# A nanobody against archaeal prefoldin subunit alpha

The target is the alpha subunit of archaeal prefoldin, a chaperone that holds unfolded proteins.

Target sequence: MEEKNQDQEKYLQLQILTQQIQYYQENIQVIEQNQIELQNLKNSLDEFKKIEKNKKILVPLGQNIFSKATLENSEDVIMGVGSSILIKKTLEEAKESIKKQEEELNVVFKQLQEEMQKTYSKFEELQKDS

The site spans helices and strands. One helical stretch supplies N27, V30, I31, N34, E37 and L38, and another runs from S97 to L112, including K100, Q101 and E104. The strands present the hydrophobic M79, V81, I85 and I87, along with G80, G82 and K89.

The binder is a 117-residue nanobody (VHH). Residues are numbered sequentially along each chain, with no antibody numbering scheme.

Starting sequence: QVQLQESGGGLVQPGGSLRLSCAASGFTALILSMRWYRQAPGEEREFVAFIDRYDGSTNYADSVKGRFTISRDNGKNTLYLQMNSLKPEDTAVYFCVAEGRRGTESWGQGTQVTVSS

Modelled complex:
């Protein structure tokens, strides 16, 4: 068997492994951004429940322009789940949904880290072999 | 990052039933909800049914309420639409849609449902 053919196959395998590592890194970053957004949402819901019934608030219209509004209560929220679909949830239901989302993201985060580490180990082993 | 593949369409007589399936693959952990839309020839796309991925709450268009049922499997990777008491007006291409955070949407290619004698 020619040594050049084995070197070419080794090079192709290293390229595949590099692409897999990059894929995992990119998806880990997406997961981390979603985890941050969920934490910010949890904090916002905690602050929202402190707002008094019928409190006057400012609603942003964009470009530092606001409208006045009166908050009916802070016992529930309306969640948009599609461009035309609005679902009413209590704060407890919203927090439980966020908790389930966090748990799933954490599982996926750990799985991606494990797969990336395995792929990196294969890369290192292939570089040593020969 | 999410791919959707519909199946289960076909030709059926009025009053009949069909069950549509939509398999989600790829990075499905970011999906928050799934929906069915339909589009008849020469018309705009029309909402049919919705299901929240995490709490299972559903919503239906008035035109299908009581006749169609949206559901999902335990893994939340497959969406179903059970269509009963089908009418000629239900003839359309049915699309599966997944929505993630920030309003991102993934659409399937659609499956044809034809209700005719």
């Amino acid at each position: 068997m020619e040594e050049k053919n084995q070197d070419q196959e080794k090079y192709l395998q290293l390229q595949i492994l590099t692409q897999q590592i990059q894929y995992y890194q990119e998806n880990i970053q997406v997961i981390e951004q979603n985890q941050i957004e969920l934490q910010n949402l949890k904090n916002s819901l905690d602050e929202f429940k402190k707002i008094e019934k019928n409190k006057k608030i400012l609603v942003p219209l964009g470009q530092n322009i606001f409208s006045k509004a009166t908050l009916e209560n802070s016992e529930d929220v309306i969640m948009g789940v599609g461009s035309s679909i609005l679902i009413k949830k209590t704060l407890e239901e919203a927090k439980e949904s966020i908790k389930k989302q966090e748990e799933e993201l954490n599982v996926v985060f750990k799985q991606l880290q494990e797969e990336m580490q395995k792929t990196y180990s294969k890369f290192e082993e292939l570089q040593k072999d020969s | 990052q999410v791919q959707l593949q519909e199946s289960g369409g076909g030709l059926v007589q009025p009053g009949g039933s069909l069950r549509l399936s939509c398999a989600a693959s790829g990075f499905t952990a970011l999906i928050l909800s799934m929906r069915w839309y339909r589009q008849a020839p020469g018309e705009e796309r029309e909402f049919v049914a919705f299901i929240d991925r995490y709490d299972g709450s559903t919503n239906y268009a008035d035109s299908v309420k009581g006749r169609f049922t949206i559901s999902r499997d335990n893994g939340k990777n497959t969406l179903y639409l059970q269509m009963n008491s089908l009418k000629p007006e239900d003839t359309a291409v049915y699309f599966c849609v997944a929505e993630g955070r920030r309003g991102t949407e993934s659409w399937g290619q659609g499956t044809q449902v034809t209700v005719s004698s």

Each round edits the template, meaning the best design so far, and is compared with it. All structures and outcomes here are a model's predictions, plausible but untested by experiment.

## Hydrophobic patches on the strands and helices

Round 1 makes the edit F50W in CDR2, where the binder's phenylalanine rests against the target's V81, I85 and I87. The variant ranks better and becomes the template. W50 keeps V81 and I87, gives up I85 and reaches M79. The larger indole ring probably covers this hydrophobic strand surface more effectively.

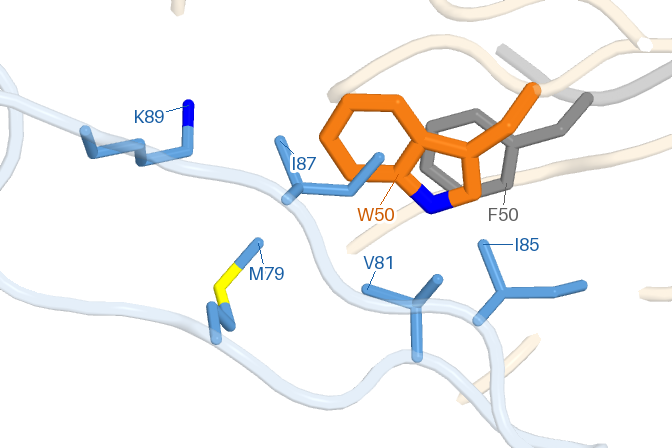
F50W near the target's M79, V81, I85, I87 and K89, with the old side chain in gray, the new one in orange and target residues in blue. In every panel, a dashed line is a polar contact in that particular model; the text counts only contacts that most of the models share.

Round 2 combines F27Q and L30V in CDR1. The binder's F27 lies against the target's N27, I31, V108 and L112, and its L30 meets the target's N34. The modelled interaction gets stronger, and both edits are carried forward. Q27 stays beside I31 and hydrogen-bonds to the target's N27, leaving V108 and L112, while the binder's V30 still meets N34. Elsewhere, the binder's Y37 loses a contact with the target's S83. Pairing one amide with another may be worth more than the lost aromatic packing, or the shorter valine may fit more easily; the round cannot separate them.

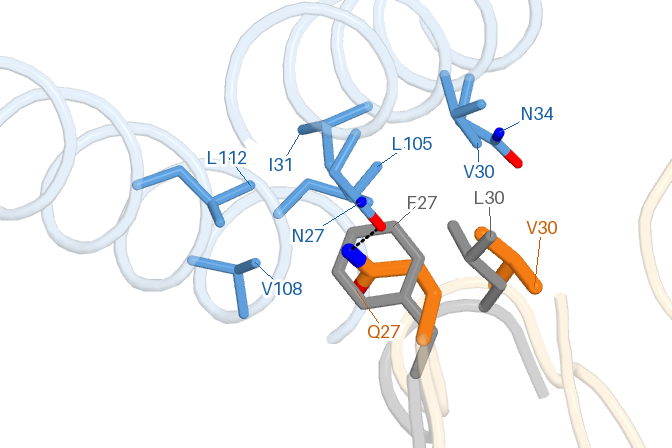
F27Q and L30V among the target's N27, V30, I31, N34, V108 and L112.

## Beside the target's V81 and G82

Round 3 tests S33N in CDR1. The serine hydrogen-bonds to the target's V81 backbone in the starting design but has no consistent partner in the template. The variant ranks far worse and is dropped. The model cannot place it on the target with confidence, so there are no new contacts to read. One possibility is that the position has room only for a small side chain.

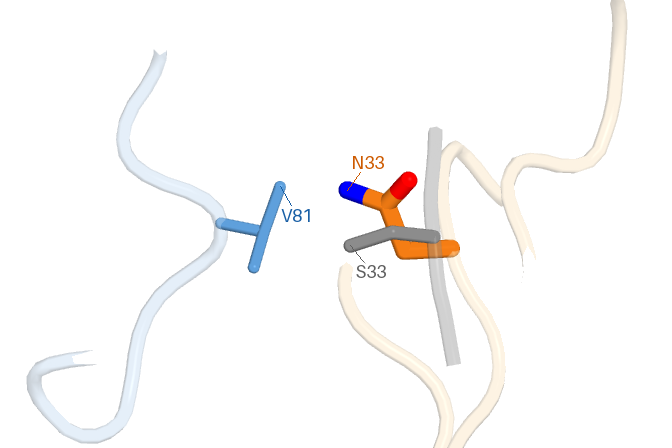
S33N beside the target's V81, with the variant laid onto the template's pose.

Round 4 introduces E105Y in CDR3, at a glutamate that only grazes the target's G82. The edit is computed to be highly unfavorable, and E105 stays. No reliable binding arrangement emerges. Such a faint original contact does not explain so large an effect, though a bulky ring might disturb the loop's shape.

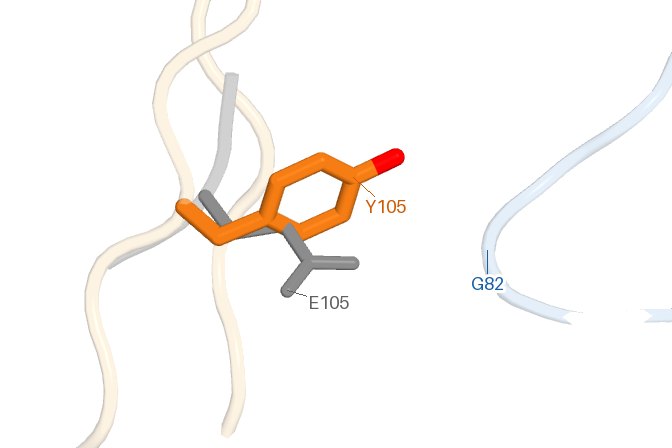
E105Y near the target's G82, superimposed on the template's pose.

## The helical face around N34 and Q101

Round 5 returns to CDR1 with V30H, replacing the valine that sits against the target's N34. This is expected to reduce affinity sharply, so the template keeps valine. The variant's position on the target is uncertain. Leucine and valine both give a defined complex, which suggests that this spot between the helices suits an aliphatic side chain better than a rigid, polar ring.

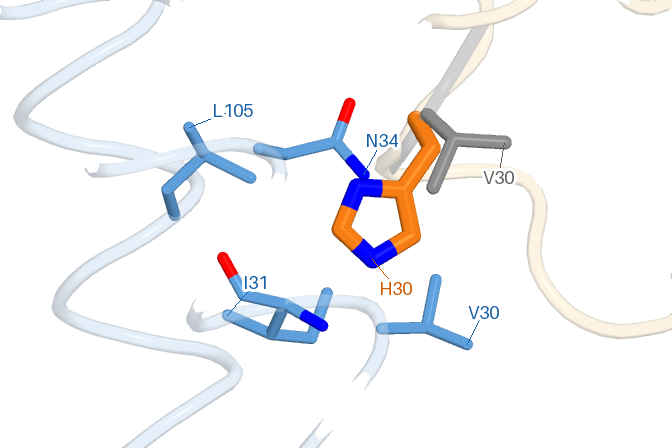
V30H among the target's V30, I31, N34 and L105, overlaid on the template's pose.

Round 6 makes R101N in CDR3. The binder's arginine hydrogen-bonds to the target's N34 and Q101 and lies along N34 and E37. The modelled interaction gets much weaker, and the edit is discarded. The complex no longer settles into a trustworthy arrangement. Asparagine can form hydrogen bonds, but it is probably too short to bridge the helices, and it offers no positive charge near E37.

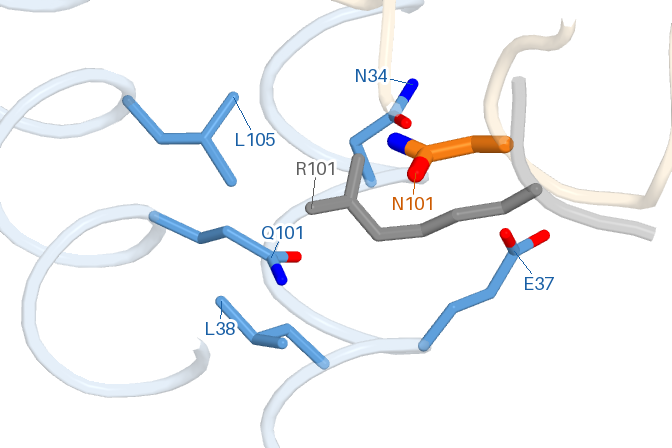
R101N with the target's N34, E37, L38 and Q101, shown in the template's pose.

Round 7 pairs S57Y in CDR2 with R101T. The binder's S57 hydrogen-bonds to the target's K89, and R101 makes the helix contacts just described. The pair ranks far worse, and neither edit is kept. Again the model finds no convincing placement. Threonine lacks arginine's reach and charge, as asparagine does, so R101T could account for the result. The effect of tyrosine at 57 alone remains unknown.

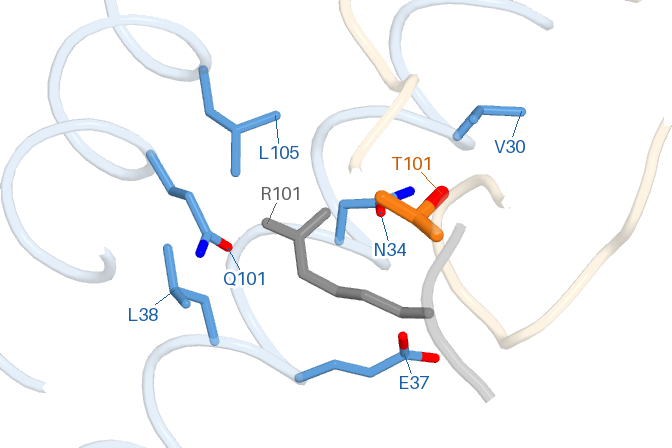
R101T near the target's N34, E37, L38 and Q101, laid onto the template's pose.

Round 8 applies A29N in CDR1 and Y54K in CDR2. The binder's A29 nestles against the target's E104 and V108. Y54 lies over the target's K100 and Q101, with a backbone hydrogen bond to K100 and a hydrogen bond to E104. Together the edits are computed to be very unfavorable, and the template stands. The variant has no dependable docked structure. Asparagine may crowd the space alanine fills, while lysine removes a ring and brings positive charge close to K100. Either or both could be responsible.

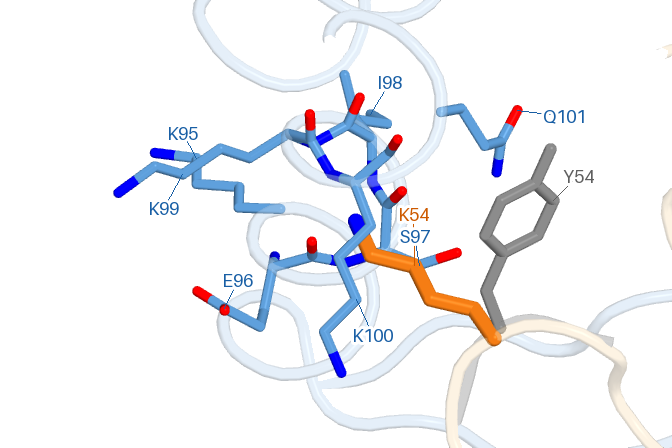
Y54K beside the target's S97, K100 and Q101, superimposed on the template's pose.

## CDR2 and its neighbors across strand and helix

Round 9 tries W50I, where the binder's tryptophan covers the target's M79, V81 and I87. The variant ranks far worse, and W50 is retained. Isoleucine reaches only V81, although the binder's Y37 regains its contact with the target's S83. Hydrophobicity alone seems insufficient: with tryptophan ahead of phenylalanine and isoleucine well behind tryptophan, the patch appears to reward a broad aromatic face.

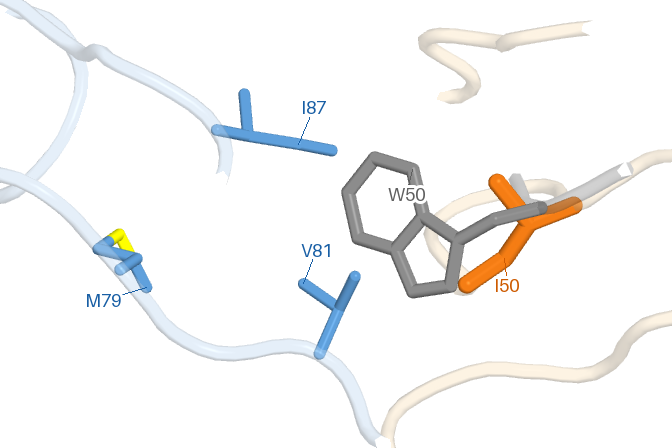
W50I against the target's M79, V81 and I87.

Round 10 makes R53K, at an arginine that forms a salt bridge with the target's E104. The edit is expected to enhance affinity and joins the template. K53 forms the same salt bridge, so the contacts do not explain the gain. Lysine's smaller charged group may simply be easier to accommodate.

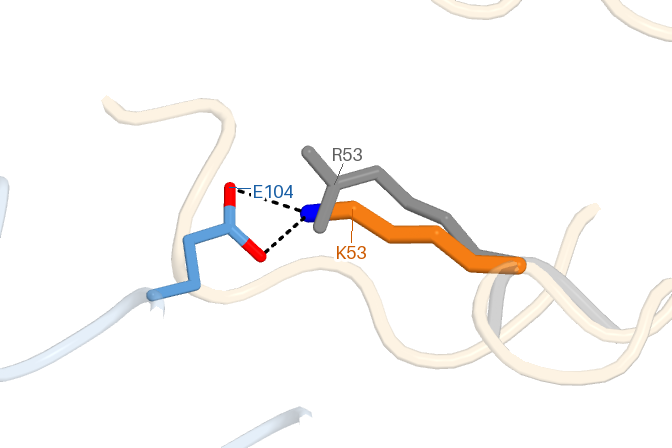
R53K facing the target's E104.

Round 11 combines K53N and N59V. The binder's K53 pairs with the target's E104, and N59 rests against the target's I87. The modelled interaction becomes far weaker, and both edits are set aside. No well-defined complex is predicted. Neutral asparagine cannot make the salt bridge that arginine and lysine share, which is a plausible cause, but valine at 59 may also contribute.

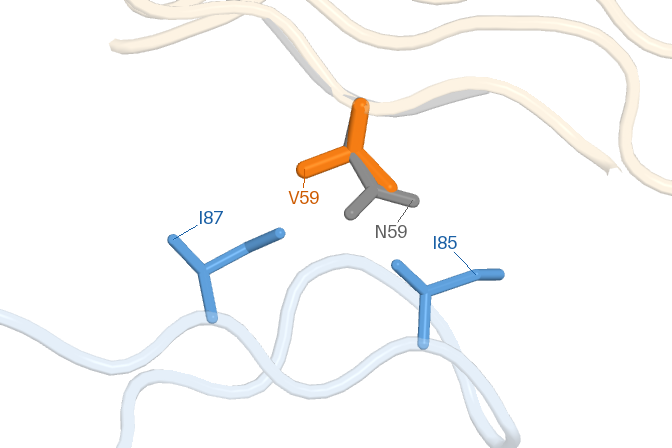
N59V near the target's I85 and I87, overlaid on the template's pose.

Round 12 repeats S33N in neighboring CDR1, now with K53 in the template; the serine still has no persistent target contact. Once more the variant ranks far worse and is not kept. Its placement is as uncertain as before. Lost contacts offer no explanation, but the repeat supports the idea that serine matters for its small size or for the shape of the loop.

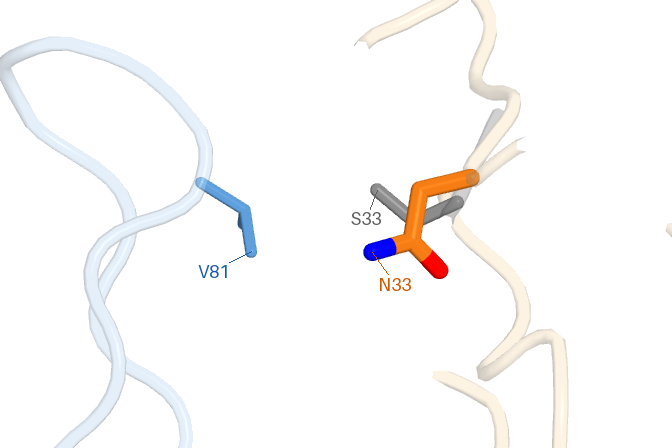
S33N next to the target's V81, shown in the template's pose.

## CDR1, CDR3 and CDR2 contacts at Q101, G82 and E37

Round 13 tests L32H in CDR1, where the binder's leucine leans on the target's Q101. The edit is computed to be unfavorable, so leucine remains. H32 only brushes Q101. The flat, polar ring probably follows the glutamine's side chain less closely than leucine does, and it gains no hydrogen bond to the target in return.

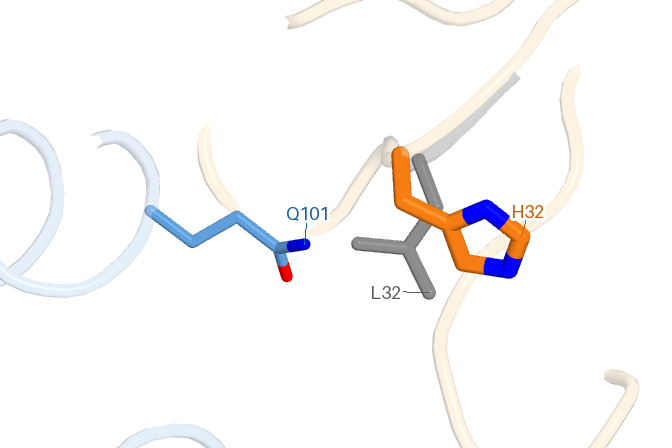
L32H beside the target's Q101.

Round 14 makes R35Y in CDR1. In the template, this arginine makes only glancing contact with the target's V81 and G82. The variant ranks about the same, and the template is unchanged. Y35 settles against G82, but that closer contact brings no clear benefit. The position appears to accept either of these large side chains.

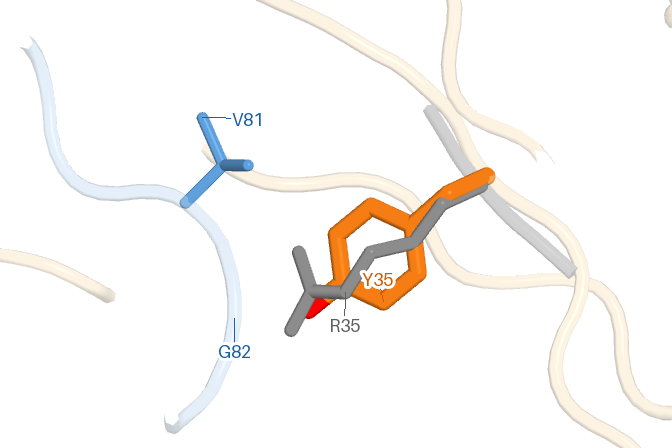
R35Y near the target's V81 and G82.

Round 15 introduces R102S in CDR3, at an arginine lying against the target's E37. Predicted affinity is essentially unchanged, and R102 is kept. Serine hardly reaches E37. The arginine's salt bridge to E37 in the starting design is not seen in the template, and the remaining contact is probably worth little, in contrast to those of the binder's R101 next door.

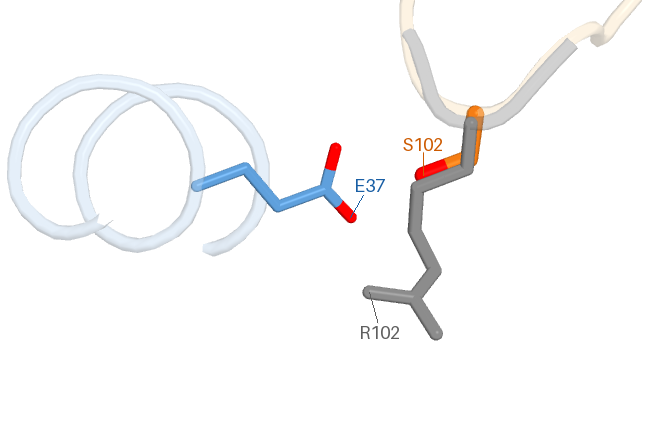
R102S beside the target's E37.

Round 16 combines R35Y with Y54F. The binder's R35 skims the target's V81 and G82, while Y54 covers K100 and Q101 and hydrogen-bonds to E104 and, through the backbone, to K100. The pair ranks worse and is not adopted. Y35 just grazes G82. F54 keeps the backbone bond and lies against K100, Q101 and E104, but has no hydroxyl to bond with E104. The binder's Q27 also shifts its packing from I31 to the target's N27 and V30. Since R35Y alone is neutral on this template, the missing hydroxyl is the likelier cause.

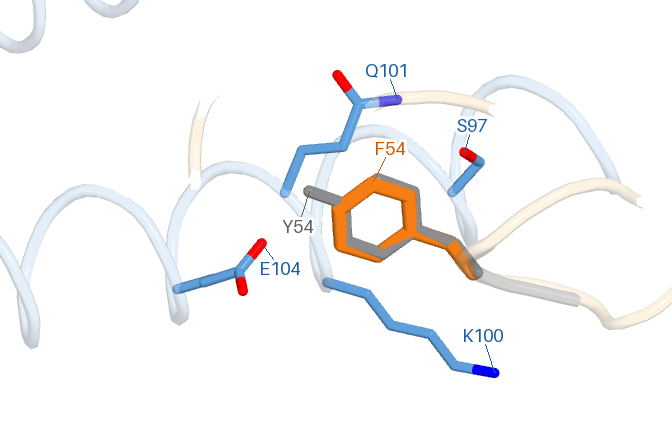
Y54F with the target's S97, K100, Q101 and E104.

## The interface as a whole

The best design is the template from round 10, carrying F27Q, L30V, F50W and R53K. It ranks far better than the starting design, and its predicted interface is moderately confident.

Final sequence: QVQLQESGGGLVQPGGSLRLSCAASGQTAVILSMRWYRQAPGEEREFVAWIDKYDGSTNYADSVKGRFTISRDNGKNTLYLQMNSLKPEDTAVYFCVAEGRRGTESWGQGTQVTVSS

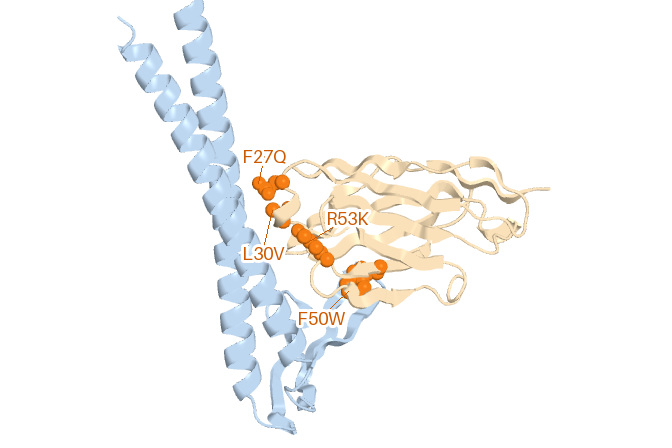
The final complex, with the target in pale blue, the binder in pale orange and side chains that differ from the start as orange spheres.

On the strands, the predictions favor a broad aromatic residue at binder position 50, with tryptophan spanning the target's M79, V81 and I87. The binder's F47 and N59 adjoin it at I85 and I87, and D52, D55 and S57 meet the target's K89 with negative charge or a hydroxyl, though none of these is tested alone.

On the helices, they favor a long, positive arginine at binder position 101 to link the target's N34 and Q101. The target's E104 is best served by lysine at 53 and, probably, a tyrosine hydroxyl at 54. CDR1 does best with aliphatic residues at 30 and 32 and a small serine at 33, with glutamine at 27 favored together with valine at 30.

The predictions argue against shrinking the binder's W50 or R101, and against histidine at 30 or 32, asparagine at 33 and tyrosine at 105. The joint edits also counsel caution about removing the charge at 53 or the ring at 54. Positions 35 and 102 look the most tolerant, each accepting the replacement tried with no clear gain or loss.